Interviewer: The target is the nucleotide modification associated domain-containing protein from Lactobacillus.

Its sequence: MELEVSFKDISNEMTNILEEKNKAYGNSFDLTMDKWGTNVAGARLDDKINRIDGMLKDGNLVKNGESLLDNLFDLSGYSFLLIRYLVNKGVFTEDQVRKYFAVLDNQ

The starting minibinder: MSLSDRKILAMLDLLDAAYFGTKKEVKSMAKEFLEFLDEYDDDEEFKEMIKDMKSIVKQIYDSAN

The two are predicted to dock like this:
Amino acid sequence: MELEVSFKDISNEMTNILEEKNKAYGNSFDLTMDKWGTNVAGARLDDKINRIDGMLKDGNLVKNGESLLDNLFDLSGYSFLLIRYLVNKGVFTEDQVRKYFAVLDNQ
Amino acid sequence: MSLSDRKILAMLDLLDAAYFGTKKEVKSMAKEFLEFLDEYDDDEEFKEMIKDMKSIVKQIYDSAN
Repeated sequence: MELEVSFKDISNEMTNILEEKNKAYGNSFDLTMDKWGTNVAGARLDDKINRIDGMLKDGNLVKNGESLLDNLFDLSGYSFLLIRYLVNKGVFTEDQVRKYFAVLDNQ
Repeated sequence: MSLSDRKILAMLDLLDAAYFGTKKEVKSMAKEFLEFLDEYDDDEEFKEMIKDMKSIVKQIYDSAN
């Protein structure tokens, strides 16, 4: 049988993992950002992007025990974590936030 | 790379494990990181950074056990 995933499967799995791990480890991403700033996360994003770029260019789908899928999943996960953190910290204007979050339109 | 940068990179590695790794990986990495941070308890330059890191890492470690 072939394994197939939808956009909803990817999004739902990412959400489930992030909610579970954030609860399990006491909101540790946000605590780390509070202490040392979001530029620290930026360095991690850059690292993941560089690894993905290299793997795609070389055709090497596994490097140092990590697959391309692992790095793509991690990059996506850090993006979710940063969006949640920055929005909830009030970094963006109300108009900027409402552009992407239709659920907030009646609030 | 500075000692401060090395500690921050180690914290990011632990977060990678916490969100995207296994409970076993988290437990092992957090324990090793706490032992590493204990070696720097007398470091006056990074005293507050080490204290804050220990607090977060201990929380992660306890949750993985």

Designer: All the structures and binding outcomes here are computed, not measured.

Interviewer: The first swap is L12M. Leu12, in the binder's first helix, rests against the target's Val40. What happens?

Designer: The variant is a better predicted binder and becomes the working design. Met12 keeps Val40 and also reaches the target's Met33, Arg44 and Tyr78, while binder Ile8 picks up target Trp36. The longer, flexible side chain probably fills space that leucine leaves open.

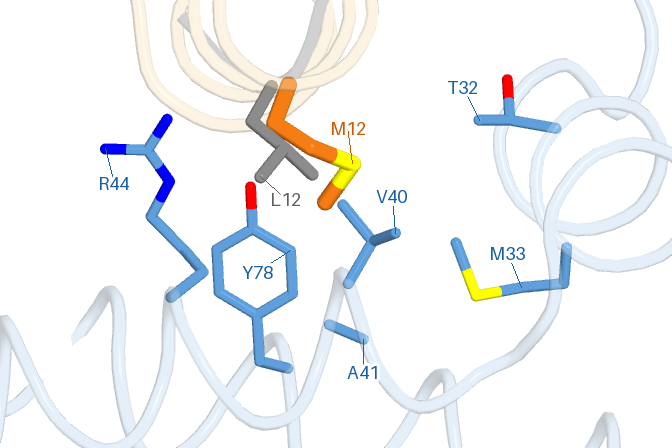
L12M beside target Met33, Val40, Arg44 and Tyr78, with the old side chain gray, the new one orange and target residues blue. Only one of the repeated predictions is pictured each time, with dashes for its possible hydrogen bonds; a bond that most other predictions lack is treated as absent in the text.

Interviewer: What about I8M+M11L? In the same helix, Ile8 touches target Trp36 and Val40, and Met11 touches Trp36.

Designer: The pair is predicted to be neutral and is not kept. Met8 has the same partners as isoleucine. Leu11 adds target Thr32, but binder Leu15 loses target Phe29, so the packing seems to shift without improving.

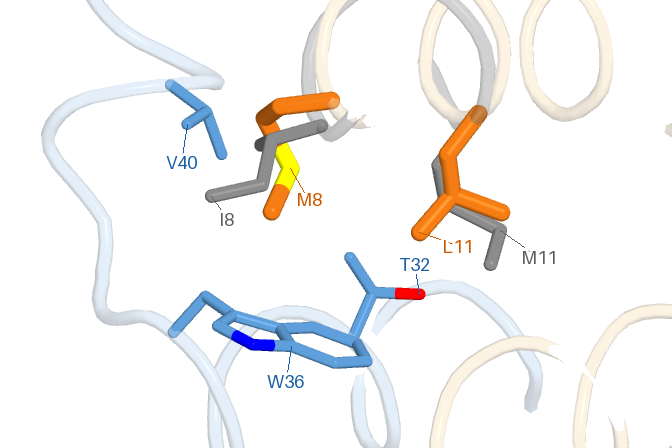
I8M+M11L with target Thr32, Trp36 and Val40.

Interviewer: Next is L15V+D16E+S63G. Leu15 lies against target Ser28, Phe29 and Thr32. Asp16 forms a salt bridge with target Arg44 and a hydrogen bond with Tyr78. Ser63, in the third helix, bonds to the backbone of target Ala24 and touches Tyr25.

Designer: Together they are predicted to be beneficial, and all three enter the working design. Glu16 pairs with both Arg44 and Lys48 on the target and keeps Tyr78, though it sits near the negative Asp74. Val15 gives up Ser28, and Gly63 only grazes the target. Elsewhere, binder Tyr19 gains a hydrogen bond to the target's Ser28 backbone. Glutamate's extra reach is a plausible explanation, but no swap here is isolated.

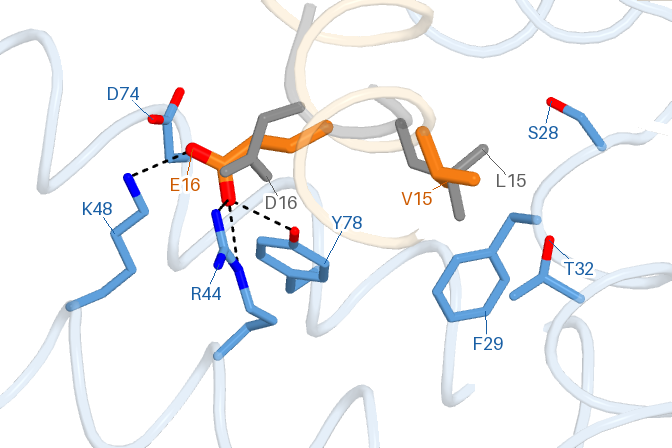
L15V and D16E with target Phe29, Thr32, Arg44, Lys48, Asp74 and Tyr78.

Interviewer: E16D+A18M shortens that salt-bridging glutamate again and enlarges Ala18, which touches target Tyr25. How does it fare?

Designer: It is a poorer predicted binder. Asp16 holds target Lys48 but loses Arg44 and the hydrogen bond to Tyr78. Met18 adds target Ser28 and, through its backbone, Lys21, while binder Tyr19 loses its bond to Ser28. The shorter acid, crowding at position 18, or both could be responsible.

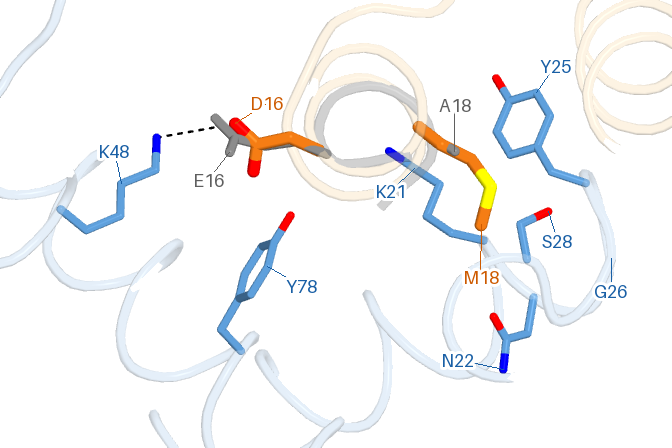
E16D+A18M with target Lys21, Tyr25, Ser28, Lys48 and Tyr78.

Interviewer: And E16M alone, replacing the glutamate that meets target Arg44, Lys48 and Tyr78?

Designer: That swap is predicted to be deleterious. Methionine lies against target Tyr78 and Leu81 and removes the like charge beside Asp74, but the salt bridges and hydrogen bond disappear. Those polar interactions appear to be worth more than the added hydrophobic contact.

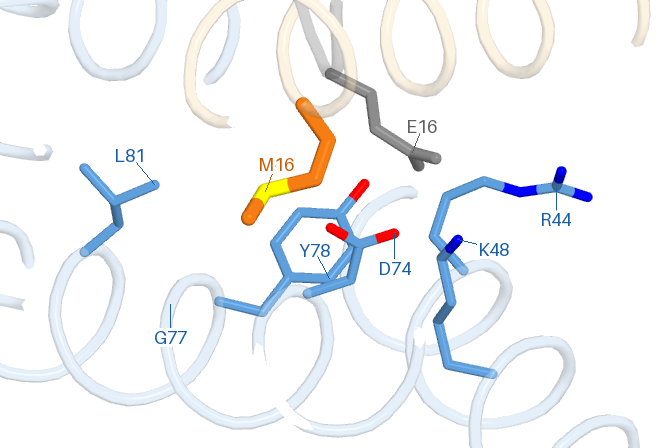
E16M with target Arg44, Lys48, Asp74, Tyr78 and Leu81.

Interviewer: L9D+E44K+S55P changes the binder's first helix, a loop and the third helix. None of the old residues has a lasting contact with the target.

Designer: Predicted binding is essentially unchanged, so the working design stays. Asp9 forms a salt bridge with target Arg44 and also bonds to it through its own backbone. Binder Lys44 and Pro55 remain off the interface, and Met49 loses target Trp36. Proline often disturbs helices, though no net cost shows here.

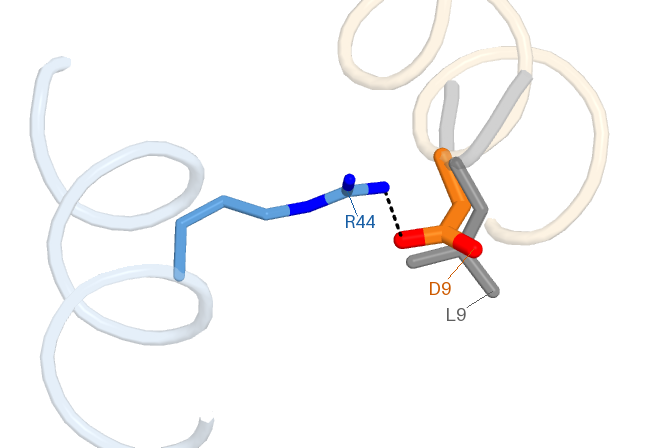
L9D with target Arg44.

Interviewer: What of E16W+K23I+A64Y? Glu16 has its salt bridges, while Lys23 in the second helix and Ala64 in the third just brush target Tyr25.

Designer: The result is a poorer predicted binder. Trp16 spreads across target Phe29, Ala41, Arg44, Tyr78 and Leu81. Tyr64 bonds to target Glu20 and touches Lys21, Ala24 and Tyr25, while Ile23 stays marginal. As with methionine at 16, extra packing probably cannot replace the charge pairing, although the other swaps may contribute.

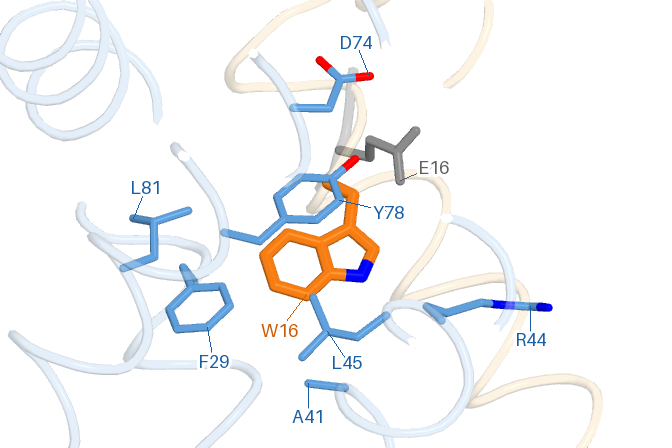
E16W with target Phe29, Ala41, Arg44, Tyr78 and Leu81.

Interviewer: What does I8M do by itself, where isoleucine meets target Trp36 and Val40?

Designer: It is predicted to be neutral. Methionine covers the same residues, which suggests that either hydrophobic side chain serves this patch.

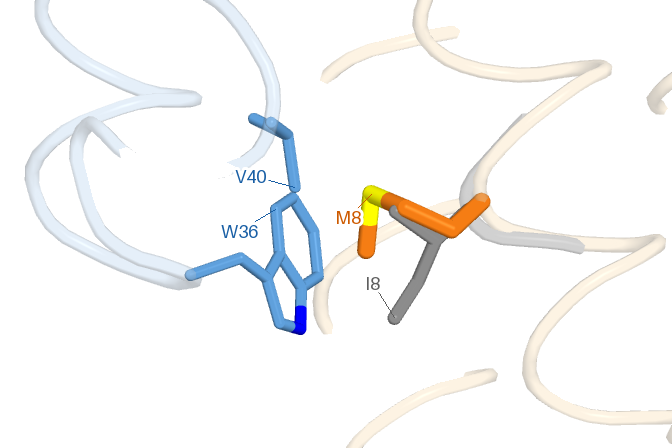
I8M with target Trp36 and Val40.

Interviewer: And I8M+L9D, combining that swap with one at Leu9, which has no steady partner on the target?

Designer: This variant is neither a better nor a poorer predicted binder. Met8 keeps the usual contacts and Asp9 engages target Arg44. Small losses elsewhere, including binder Val15 against target Thr32, might offset any gain.

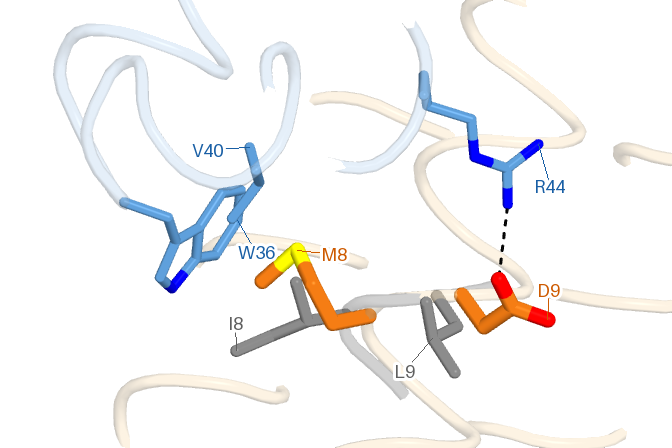
I8M+L9D with target Trp36, Val40 and Arg44.

Interviewer: Then what about L9D alone, changing only that unengaged leucine?

Designer: The prediction is again neutral, and the working design keeps Leu9. Asp9 makes the same links to target Arg44 with nothing lost elsewhere, so a new salt bridge need not help. Perhaps it adds little because binder Asp13 and Glu16 already pair with that arginine.

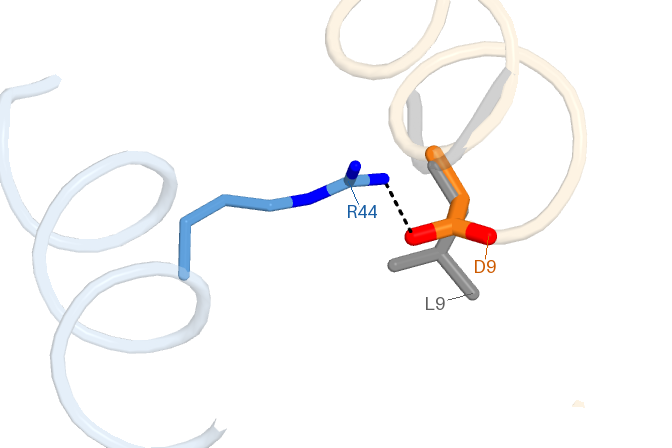
L9D beside target Arg44.

Interviewer: A18E puts an acid where the small Ala18 touches target Tyr25. What follows?

Designer: It is predicted to be deleterious. Glu18 keeps Tyr25, bonds to target Ser28 and uses its backbone to bond to Lys21. However, binder Tyr19 loses its bond to the Ser28 backbone, and Val15 loses target Thr32. The variant carrying Met18 shows those losses too, suggesting that a long side chain here unsettles its neighbours.

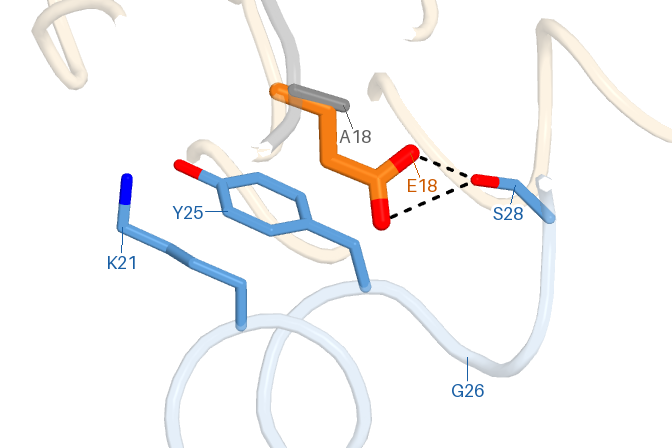
A18E with target Lys21, Tyr25, Gly26 and Ser28.

Interviewer: Now L9D+Q59K. Leu9 has no stable contact, while Gln59, in the third helix, lies against target Tyr25 and Gly26 and hydrogen-bonds to their backbones.

Designer: This is a better predicted binder, and both swaps join the working design. Asp9 engages target Arg44 as before. Lys59 trades glutamine's contacts for one with target Leu31, and binder Ile56 gains target Ser28. Since L9D alone is neutral, Q59K seems to matter, by itself or together with Asp9. The third helix may settle more comfortably, but the contacts do not clearly explain the gain.

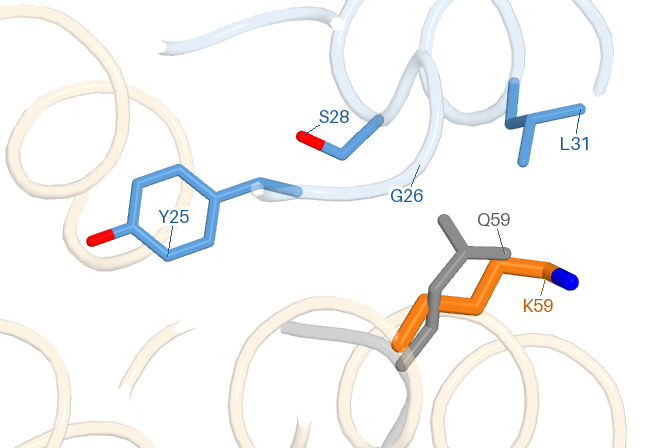
Q59K with target Tyr25, Gly26, Ser28 and Leu31.

Interviewer: How about S2T? Ser2 sits in the binder's opening loop, with no regular target contact.

Designer: It is predicted to be neutral and is left out. Threonine does not engage the target either, which probably explains why.

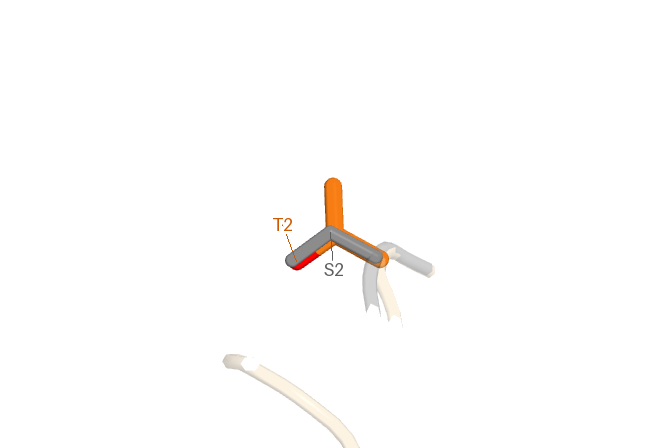
S2T, with no target residue near enough to draw.

Interviewer: In I8M+E48Q, Ile8 touches target Trp36 and Val40, while Glu48, in the third helix, is off the interface.

Designer: Predicted binding stays about level, and neither swap is kept. Met8 preserves the packing and Gln48 finds no partner, so the charge at 48 appears unimportant.

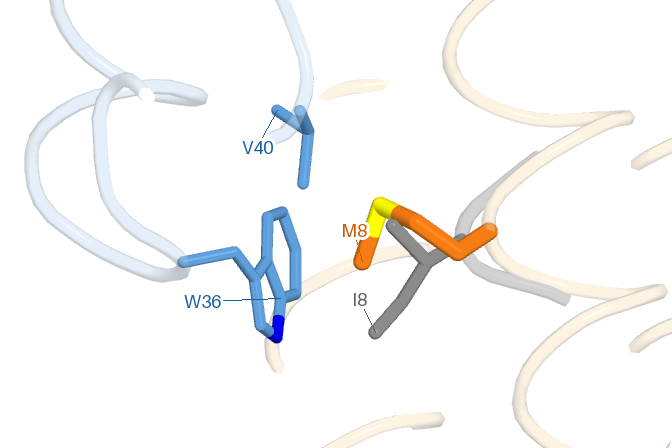
I8M beside target Trp36 and Val40.

Interviewer: And I8M+L14A+D62N? Besides the same Ile8, it changes Leu14 in the first helix and Asp62 in the third, neither in steady contact with the target.

Designer: That combination is predicted to be deleterious. Met8 keeps its partners, Ala14 and Asn62 have none, and target Trp36 gains binder Met11 but loses Met49. These contacts explain little. With I8M neutral elsewhere, suspicion falls on the other two swaps; Leu14 might, for example, support the binder's own fold.

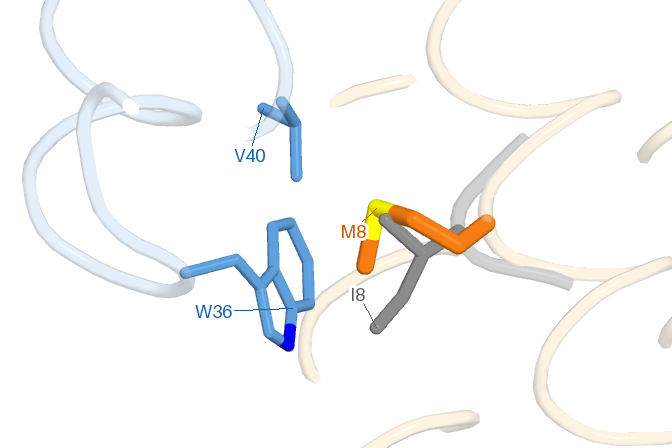
I8M near target Trp36 and Val40.

Interviewer: Consider I8L+E16D+N65S. Ile8 meets target Trp36 and Val40, Glu16 bridges target Arg44 and Lys48, and Asn65 is unengaged at the binder's tail.

Designer: The variant is a poorer predicted binder. Leu8 loses Val40, and Ser65 stays free. Asp16 keeps target Tyr78 but loses both salt bridges while remaining near Asp74. That fits glutamate holding the positive pair more reliably, though the leucine may also carry a cost.

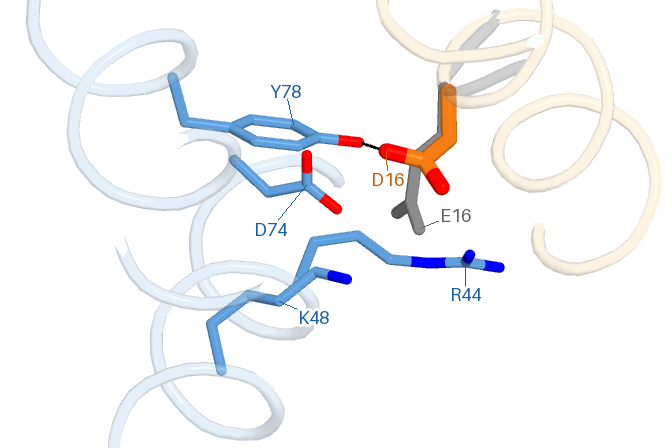
E16D with target Arg44, Lys48, Asp74 and Tyr78.

Interviewer: What happens with F20Q+M49I+I60W? Phe20, in the first helix, sits among target Leu18, Asp74, Gly77 and Tyr78. In the third, Met49 touches target Trp36, and Ile60 touches target Tyr25 and Ser28.

Designer: It is a far poorer predicted binder. It cannot be placed reliably on the target, so there are no new contacts to describe. Replacing a well-packed ring with a polar side chain could remove an anchor, and tryptophan may be too bulky at 60, but the three effects cannot be separated.

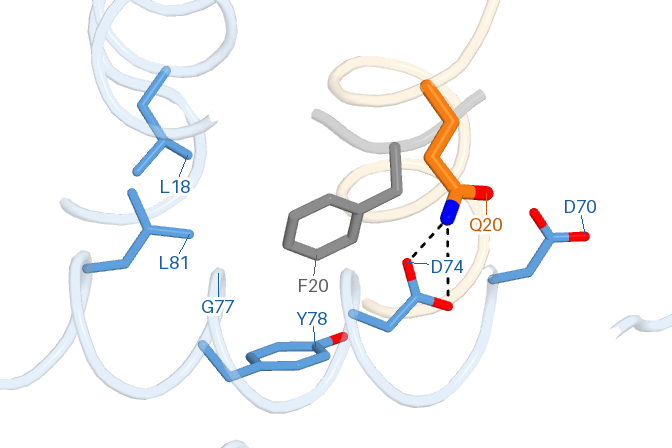
F20Q with target Leu18, Asp74, Gly77 and Tyr78.

Interviewer: Which design comes out best overall?

Designer: The one carrying L9D+L12M+L15V+D16E+Q59K+S63G. It is a far better predicted binder than the start, and its interface is modelled with confidence.

Its sequence: MSLSDRKIDAMMDLVEAAYFGTKKEVKSMAKEFLEFLDEYDDDEEFKEMIKDMKSIVKKIYDGAN

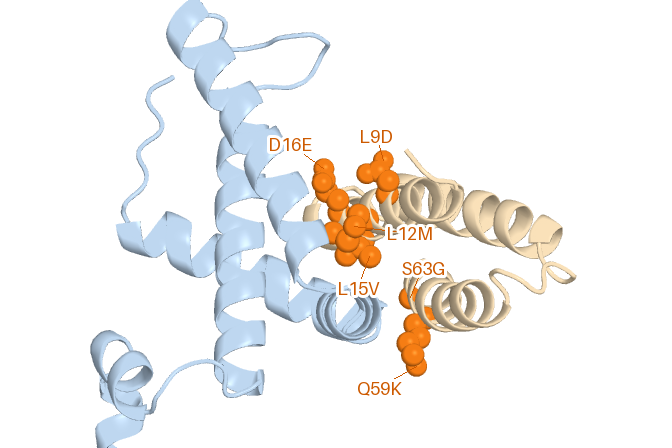
The final complex, with the target pale blue, the binder pale orange and side chains that differ from the start as orange spheres.

Interviewer: So what does this target want from a binder?

Designer: The predictions favor a first helix that combines hydrophobic packing with well-placed acids. Position 8 takes isoleucine or methionine against target Trp36 and Val40, and position 12 prefers methionine to leucine. Glutamate at 16 meets target Arg44, Lys48 and Tyr78, with binder Asp9 and Asp13 also facing the arginine. Alanine suits 18. The binder's aromatic Tyr19 and Phe20 make broad contacts, though neither is tested alone.

On the third helix, Met49, Met53 and Ile56 surround target Trp36, Asp52 pairs with target Lys35, and Ile60 lies against target Tyr25 and Ser28. Lysine at 59, beside target Leu31, is favored in the company of Asp9.

The predictions argue against hydrophobic residues at 16 and long side chains at 18. Less certainly, they discourage shortening Glu16 or changing Phe20, Met49 and Ile60 together, and they suggest care even with residues off the interface, such as the binder's Leu14 and Asp62.